Side-chain choices for a minibinder against outer membrane protein W

The starting design is a 64-residue minibinder whose two helices and connecting loop lie across a largely hydrophobic face of outer membrane protein W from Pseudomonadota.

Target sequence: MKKLLTIVLVLAAGQALAVEKGDWLLHMRAININPNDDSSALRVEGAAVPGTSVSVDDNYSLDISIGYMISDHWAIELLADLSSKHTVSAHGLSALGVPDGTDVVDTNVLPPTVFLQYQFRPTASVRPYFGVGANYTHFFNEELSGPAQEVLGAENLDLDSSFGWAAQFGIDWELSNNWSFNMDVKYIDINTEATFNTALGSAAVDVDINPTVIGIGFGKTF

Starting design: SDYYFLERILEATIDRLEELKADPNVFPLMKIILQFEIDFMEALLEAVKEKREAEEAAEAAANQ

Predicted structure:
Amino acid sequence: MKKLLTIVLVLAAGQALAVEKGDWLLHMRAININPNDDSSALRVEGAAVPGTSVSVDDNYSLDISIGYMISDHWAIELLADLSSKHTVSAHGLSALGVPDGTDVVDTNVLPPTVFLQYQFRPTASVRPYFGVGANYTHFFNEELSGPAQEVLGAENLDLDSSFGWAAQFGIDWELSNNWSFNMDVKYIDINTEATFNTALGSAAVDVDINPTVIGIGFGKTF
Amino acid sequence: SDYYFLERILEATIDRLEELKADPNVFPLMKIILQFEIDFMEALLEAVKEKREAEEAAEAAANQ
């Protein structure tokens, strides 16, 4: 199918300024994904197991986003996430033979996000922006660790998808040829429930992830 | 030129998104979202190619 007509019409409207209505904004970043994690106690057959919790590690990844200036100050930005893997660690289970901080789950995380973004100084060489948006996060390829399976008898792990808000603040410093240096920080509202089976019955834990995502990289305006 | 570099980056990104979309463990709703992202990236890739070709044609005309 030809998508070329739509893009040609949009690009034909573009002008040679810093950023303005009709421009495309491409950002390419190295990012750190740092959870502000908090969890409930583990529940087995609906009964809380006091003193238990989980934590989620940080990780590094690459981030690509595409923005489109819908007016001289406003953009819509789509975060084209490439997925990252995160490790979940368990706490409070040492009496059962699981040392504190033992890795129990690995999962892929895919959090596509859309922002409505305001460019404070679109014609300047230093261009701060702020955005708010919506996030839908999917977890897949969940893997239980050896200790989780062997000691706890865990199987059939599932992590619920999440729908939440997001906020961003960033700055583009103009370089040459419509390139920029970019710094960006995001907060993404992500919460899930992990459910799984154990030798003692059905288990669940609520996990607030709520990551801070800090990125540095480059932007290009078209 | 930097257009060729950007084309390689966009192509690699599209390939990764296609890989994610093909994963059988990714939910159908997410595959729809991924397809939208792919379409958006492909649209930008075509725009980058057209801009590069226009610059090459202008250079050729200037060298006549």

The first helix runs from target W179 and M28 toward L82. The loop meets target H138 and F140, and the second helix returns past target Y136 and L78 to W24 and F222. All structures and binding effects here are computed, and only experiments could confirm them. Each round mutates the baseline, meaning the best design so far.

Round 1 combines L20K, L34F and E37R. Binder L20 rests on target L82 and S83, L34 on target L110, and E37 on target L78 and A80. Predicted binding is far weaker, and the baseline stays. No reliable bound arrangement emerges. Added bulk or positive charge near hydrophobic residues may be responsible, but no single mutation can be blamed.

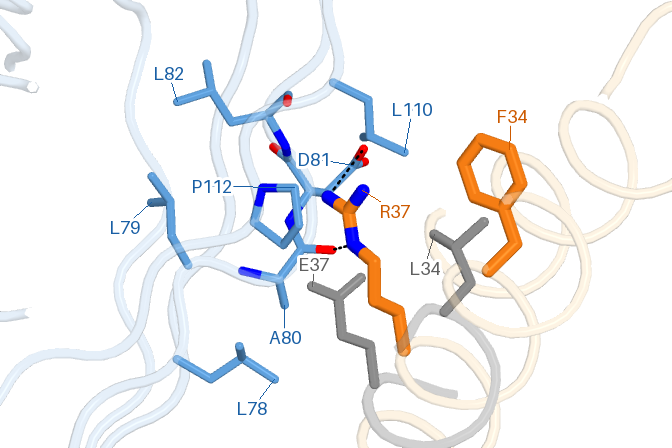
E37R and L34F near target L78, A80, L110 and P112, with old side chains gray, new ones orange and target residues blue. These views use one predicted model apiece and draw its polar contacts as dashes; the text goes by what most predictions agree on, which may be fewer bonds.

Round 2 makes L10Y in the first helix, where the leucine touches target L26. The variant is a much poorer predicted binder and is set aside. Its placement is uncertain, but a plausible explanation is that the larger, more polar tyrosine fits badly into a space suited to leucine.

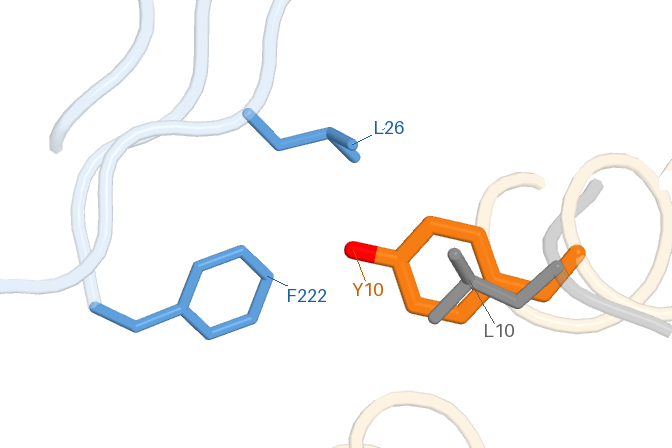
L10Y beside target L26 and F222.

Round 3 tests E37Y, replacing the second-helix glutamate that lies against target L78 and A80. This is expected to reduce affinity, so glutamate stays. There is no dependable bound structure to inspect, though the ring may simply need more room than the site offers.

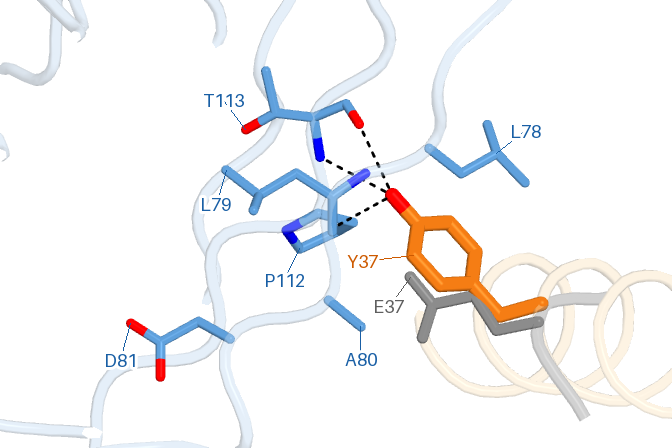
E37Y near target L78, A80 and P112.

Round 4 makes F27E in the loop. The phenylalanine leans on target H138, and its backbone hydrogen-bonds to the same residue. Predicted binding is far stronger, and the variant becomes the baseline. E27 keeps both interactions, lies against target Y136, and hydrogen-bonds to Y136 and S161. Binder L20 also gains contact with target L110, and binder A43 with target W24. This patch, with its hydroxyl groups and histidine, probably suits a polar side chain better than a phenyl ring.

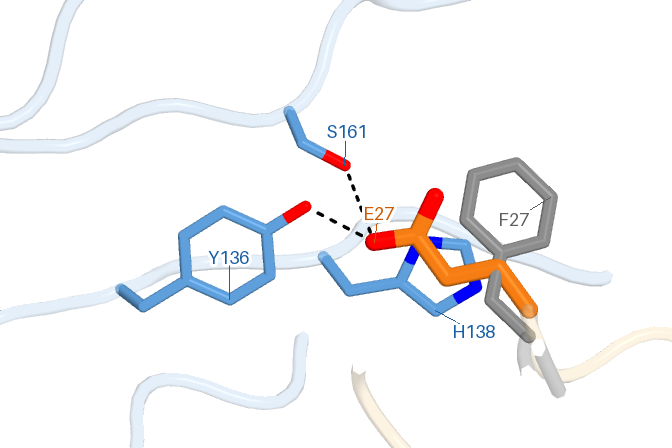
F27E with target Y136, H138 and S161.

Round 5 introduces A47K in the second helix, where alanine only grazes target W24. The mutation is expected to enhance affinity and joins the baseline. K47 reaches both W24 and F222 of the target, while binder L34 picks up target L110. Lysine has a long hydrocarbon stem, which likely covers aromatic surface beyond alanine's reach.

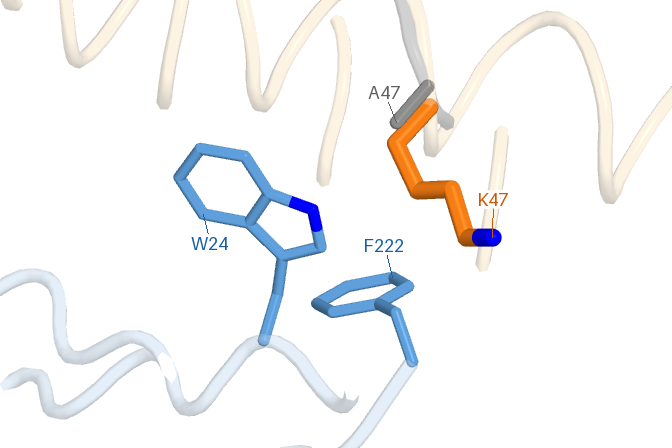
A47K with target W24 and F222.

Round 6 makes E27D, shortening the side chain that hydrogen-bonds to target Y136 and S161. Predicted binding is about the same, and the baseline keeps E27. The aspartate bonds to target Y136 and H138 instead, suggesting that the particular bond to S161 is replaceable.

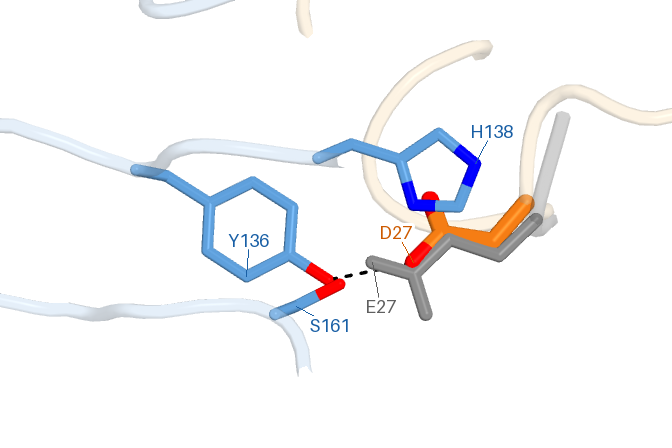
E27D with target Y136, H138 and S161.

Round 7 applies the same shortening, E37D, to the glutamate against target L78 and A80. Expected affinity hardly moves, so the baseline stands. D37 only skims the target, while binder L17 and L20 gain contact with target L82. Together with E37Y, this suggests that position 37 tolerates shrinking better than added bulk.

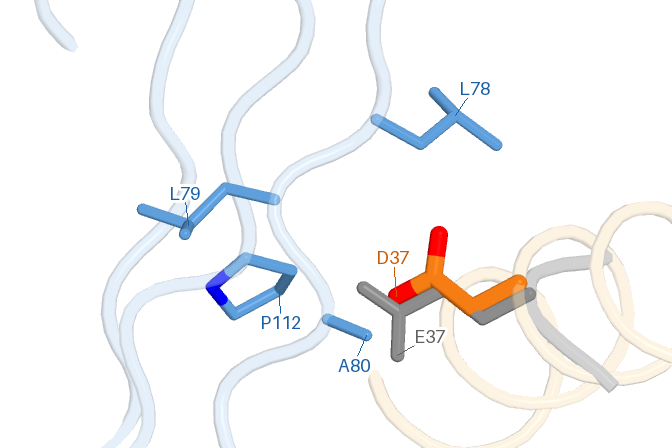
E37D near target L78, L79, A80 and P112.

Round 8 tests F36Y, at a second-helix ring that just brushes target L78 in the baseline. The variant is a comparable predicted binder and is not adopted. Y36 makes no lasting target contact, so this position probably contributes little.

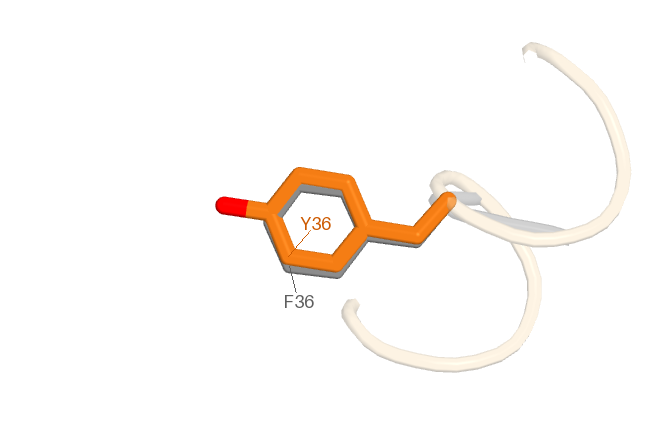
F36Y, with no target residue close enough to be drawn.

Round 9 makes M41F, where the methionine sits on target I66. Predicted binding is essentially unchanged, and M41 remains. The new ring spans target I64, I66 and A80, but binder L6 loses target M28. The gain and loss may cancel.

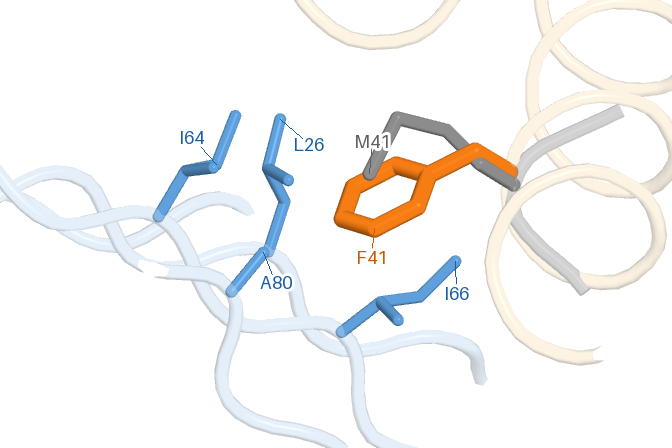
M41F among target L26, I64, I66 and A80.

Round 10 introduces K47P, replacing the lysine that lies across target W24 and F222. Predicted binding is weaker, so lysine is retained. Proline gives up F222 and scarcely reaches W24. Lacking a backbone amide hydrogen, it may also disturb the second helix.

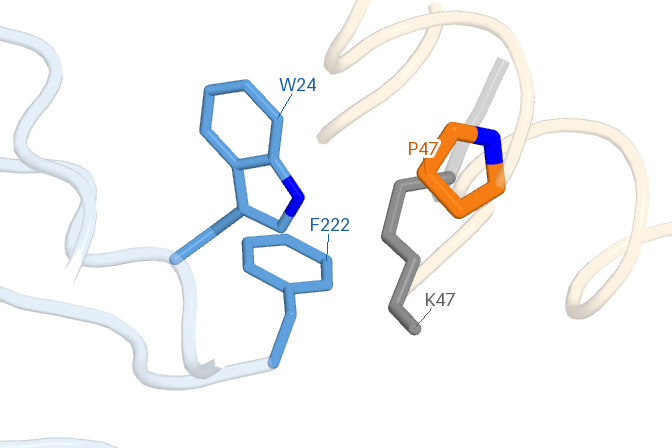
K47P with target W24 and F222.

Round 11 combines D2V, D23L and F40Y. Binder D2 touches and hydrogen-bonds to target W179 and forms a salt bridge with target K220. Loop residue D23 grazes target F140 and N141, while F40 covers target W24, I66, Y68 and L78. Expected affinity is about the same, and none of the three is kept.

V2 still touches target W179 without the polar bonds, and L23 settles on target F140. Y40 leaves target Y68 but hydrogen-bonds to the backbone of target I76. Elsewhere, binder L20 gains contacts while binder L6, L10 and N25 lose some. These changes may offset one another, but their separate effects are unknown.

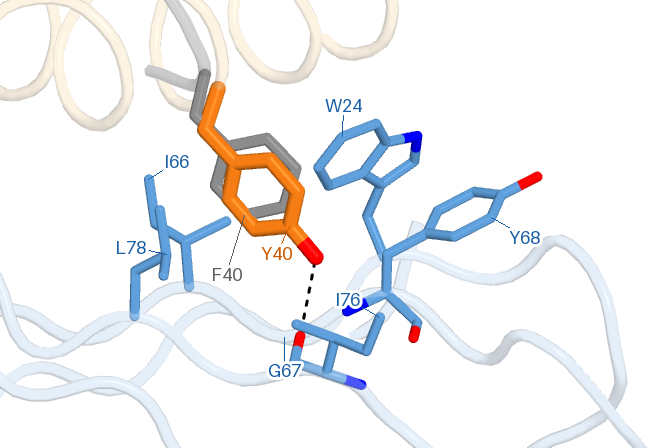
F40Y among target W24, I66, Y68, I76 and L78.

Round 12 makes L44Y in the second helix, where leucine nestles among target W24, L26, I66 and F222. The variant is a poorer predicted binder, and the baseline stays. Tyrosine keeps the same partners, and binder D23 gains a hydrogen bond to target N141. However, binder L6, L10 and A43 lose target M28, L26 and W24, respectively. The larger ring may push neighboring parts of the interface apart.

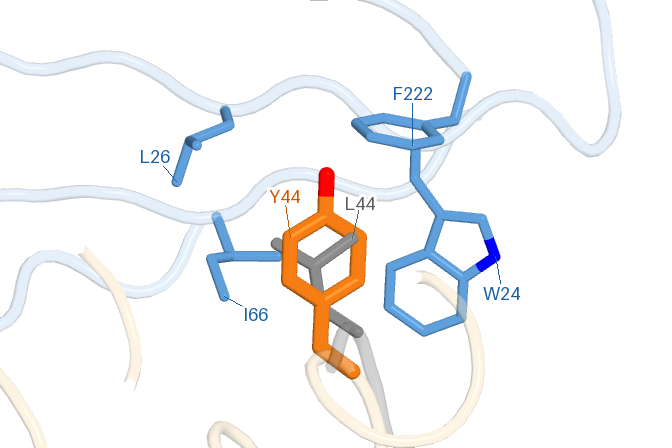
L44Y among target W24, L26, I66 and F222.

Round 13 tests L29K, at a second-helix leucine resting on target Y136. Predicted binding is little changed, and L29 stays. Lysine touches the same ring, probably with its stem standing in for leucine, although binder N25 loses its backbone hydrogen bond to target H138.

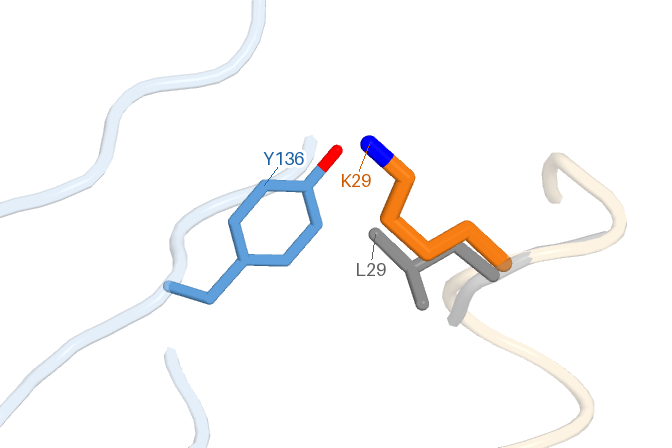
L29K beside target Y136.

Round 14 makes F40W, enlarging the ring that covers target W24, I66, Y68 and L78. The result is a similar predicted binder, so F40 remains. Tryptophan adds target G67 and I76, and binder L20 gains target L82. The site appears to accept several aromatic shapes, but the contacts do not explain why wider coverage brings no benefit.

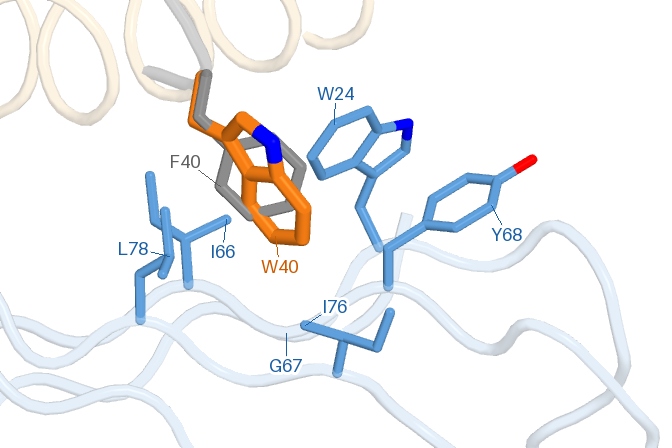
F40W among target W24, I66, G67, Y68, I76 and L78.

Round 15 combines L6H, V26F and E27K. Binder L6 touches target M28, W179, K220 and F222. In the loop, V26 rests on target F140, and E27 hydrogen-bonds to target Y136 and S161 and, through its backbone, H138. Together the mutations are expected to enhance affinity, and all three enter the baseline.

H6 trades target M28 for target L26, and binder F5 takes up M28. Binder F26 spreads over target L110, H138 and F140, with binder L20 also reaching F140. K27 makes only faint contact. Binder L10 loses target L26, and binder R16 and N25 lose hydrogen bonds to the target. Broader packing by the loop may outweigh these losses, though no mutation can be credited alone. Glutamate's hydrogen bonds appear dispensable in this combination.

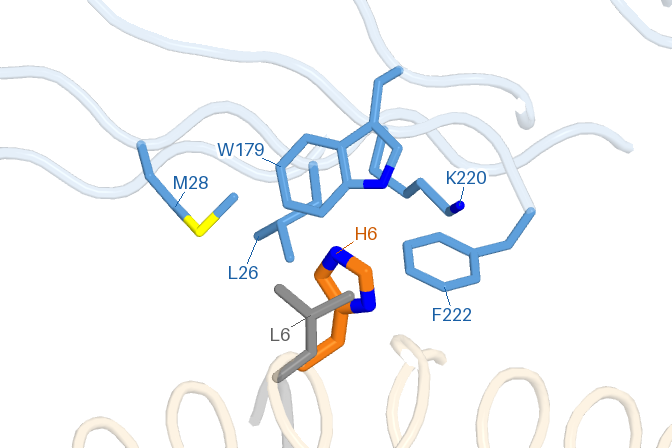
L6H among target L26, M28, W179, K220 and F222.

Round 16 combines I9Y, A43I and K51V, whose original side chains touch target M28, W24 and F222, respectively. Predicted binding is weaker, and the set is dropped. Y9 adds target I64, I43 stays on target W24, and V51 has no consistent contact. Binder H6 and L20 gain contacts, but binder F5 loses target W179 and binder F40 loses target Y68. Either added bulk or the shorter reach at position 51 could contribute.

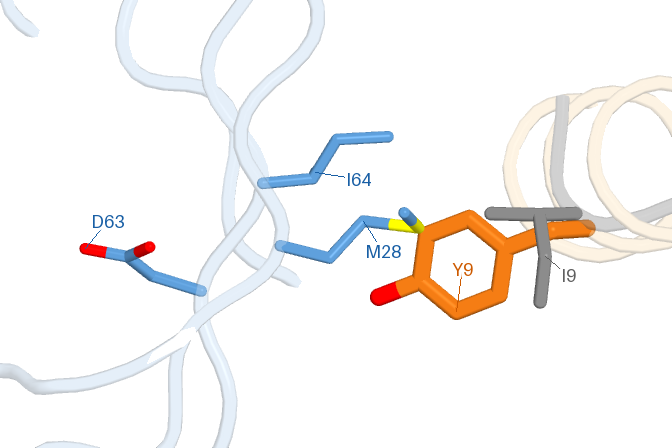
I9Y near target M28, D63 and I64.

The best design overall is the round 15 variant, a far better predicted binder than the start, with a confidently modelled interface. Relative to the start, it carries L6H, V26F, F27K and A47K.

Final design: SDYYFHERILEATIDRLEELKADPNFKPLMKIILQFEIDFMEALLEKVKEKREAEEAAEAAANQ

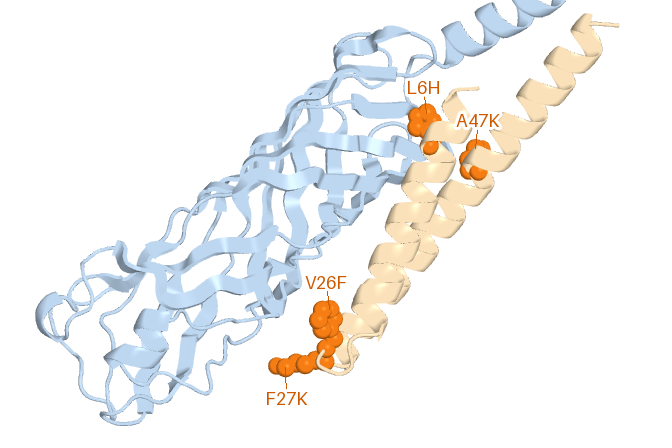
The whole final complex, with the target pale blue, the binder pale orange and side chains that differ from the start as orange spheres.

The predictions favor a binder that covers this target's hydrophobic strands with closely fitted side chains. Around target W24, L26, I66 and F222, that means leucine at binder position 44, an aromatic ring at 40, and a long side chain such as lysine at 47. In the first helix, binder F5, H6 and I9 cover the area around target M28 and W179, and leucine is preferred to tyrosine at 10. In the loop, the predictions favor a polar residue over phenylalanine at 27, while phenylalanine at 26 is supported only in combination with H6 and K27.

Binder positions 29, 36 and 41 tolerate the substitutions tried without predicted gain. The choices to avoid are tyrosine at 10, 37 or 44, proline at 47, and the combinations of L20K, L34F and E37R or of I9Y, A43I and K51V.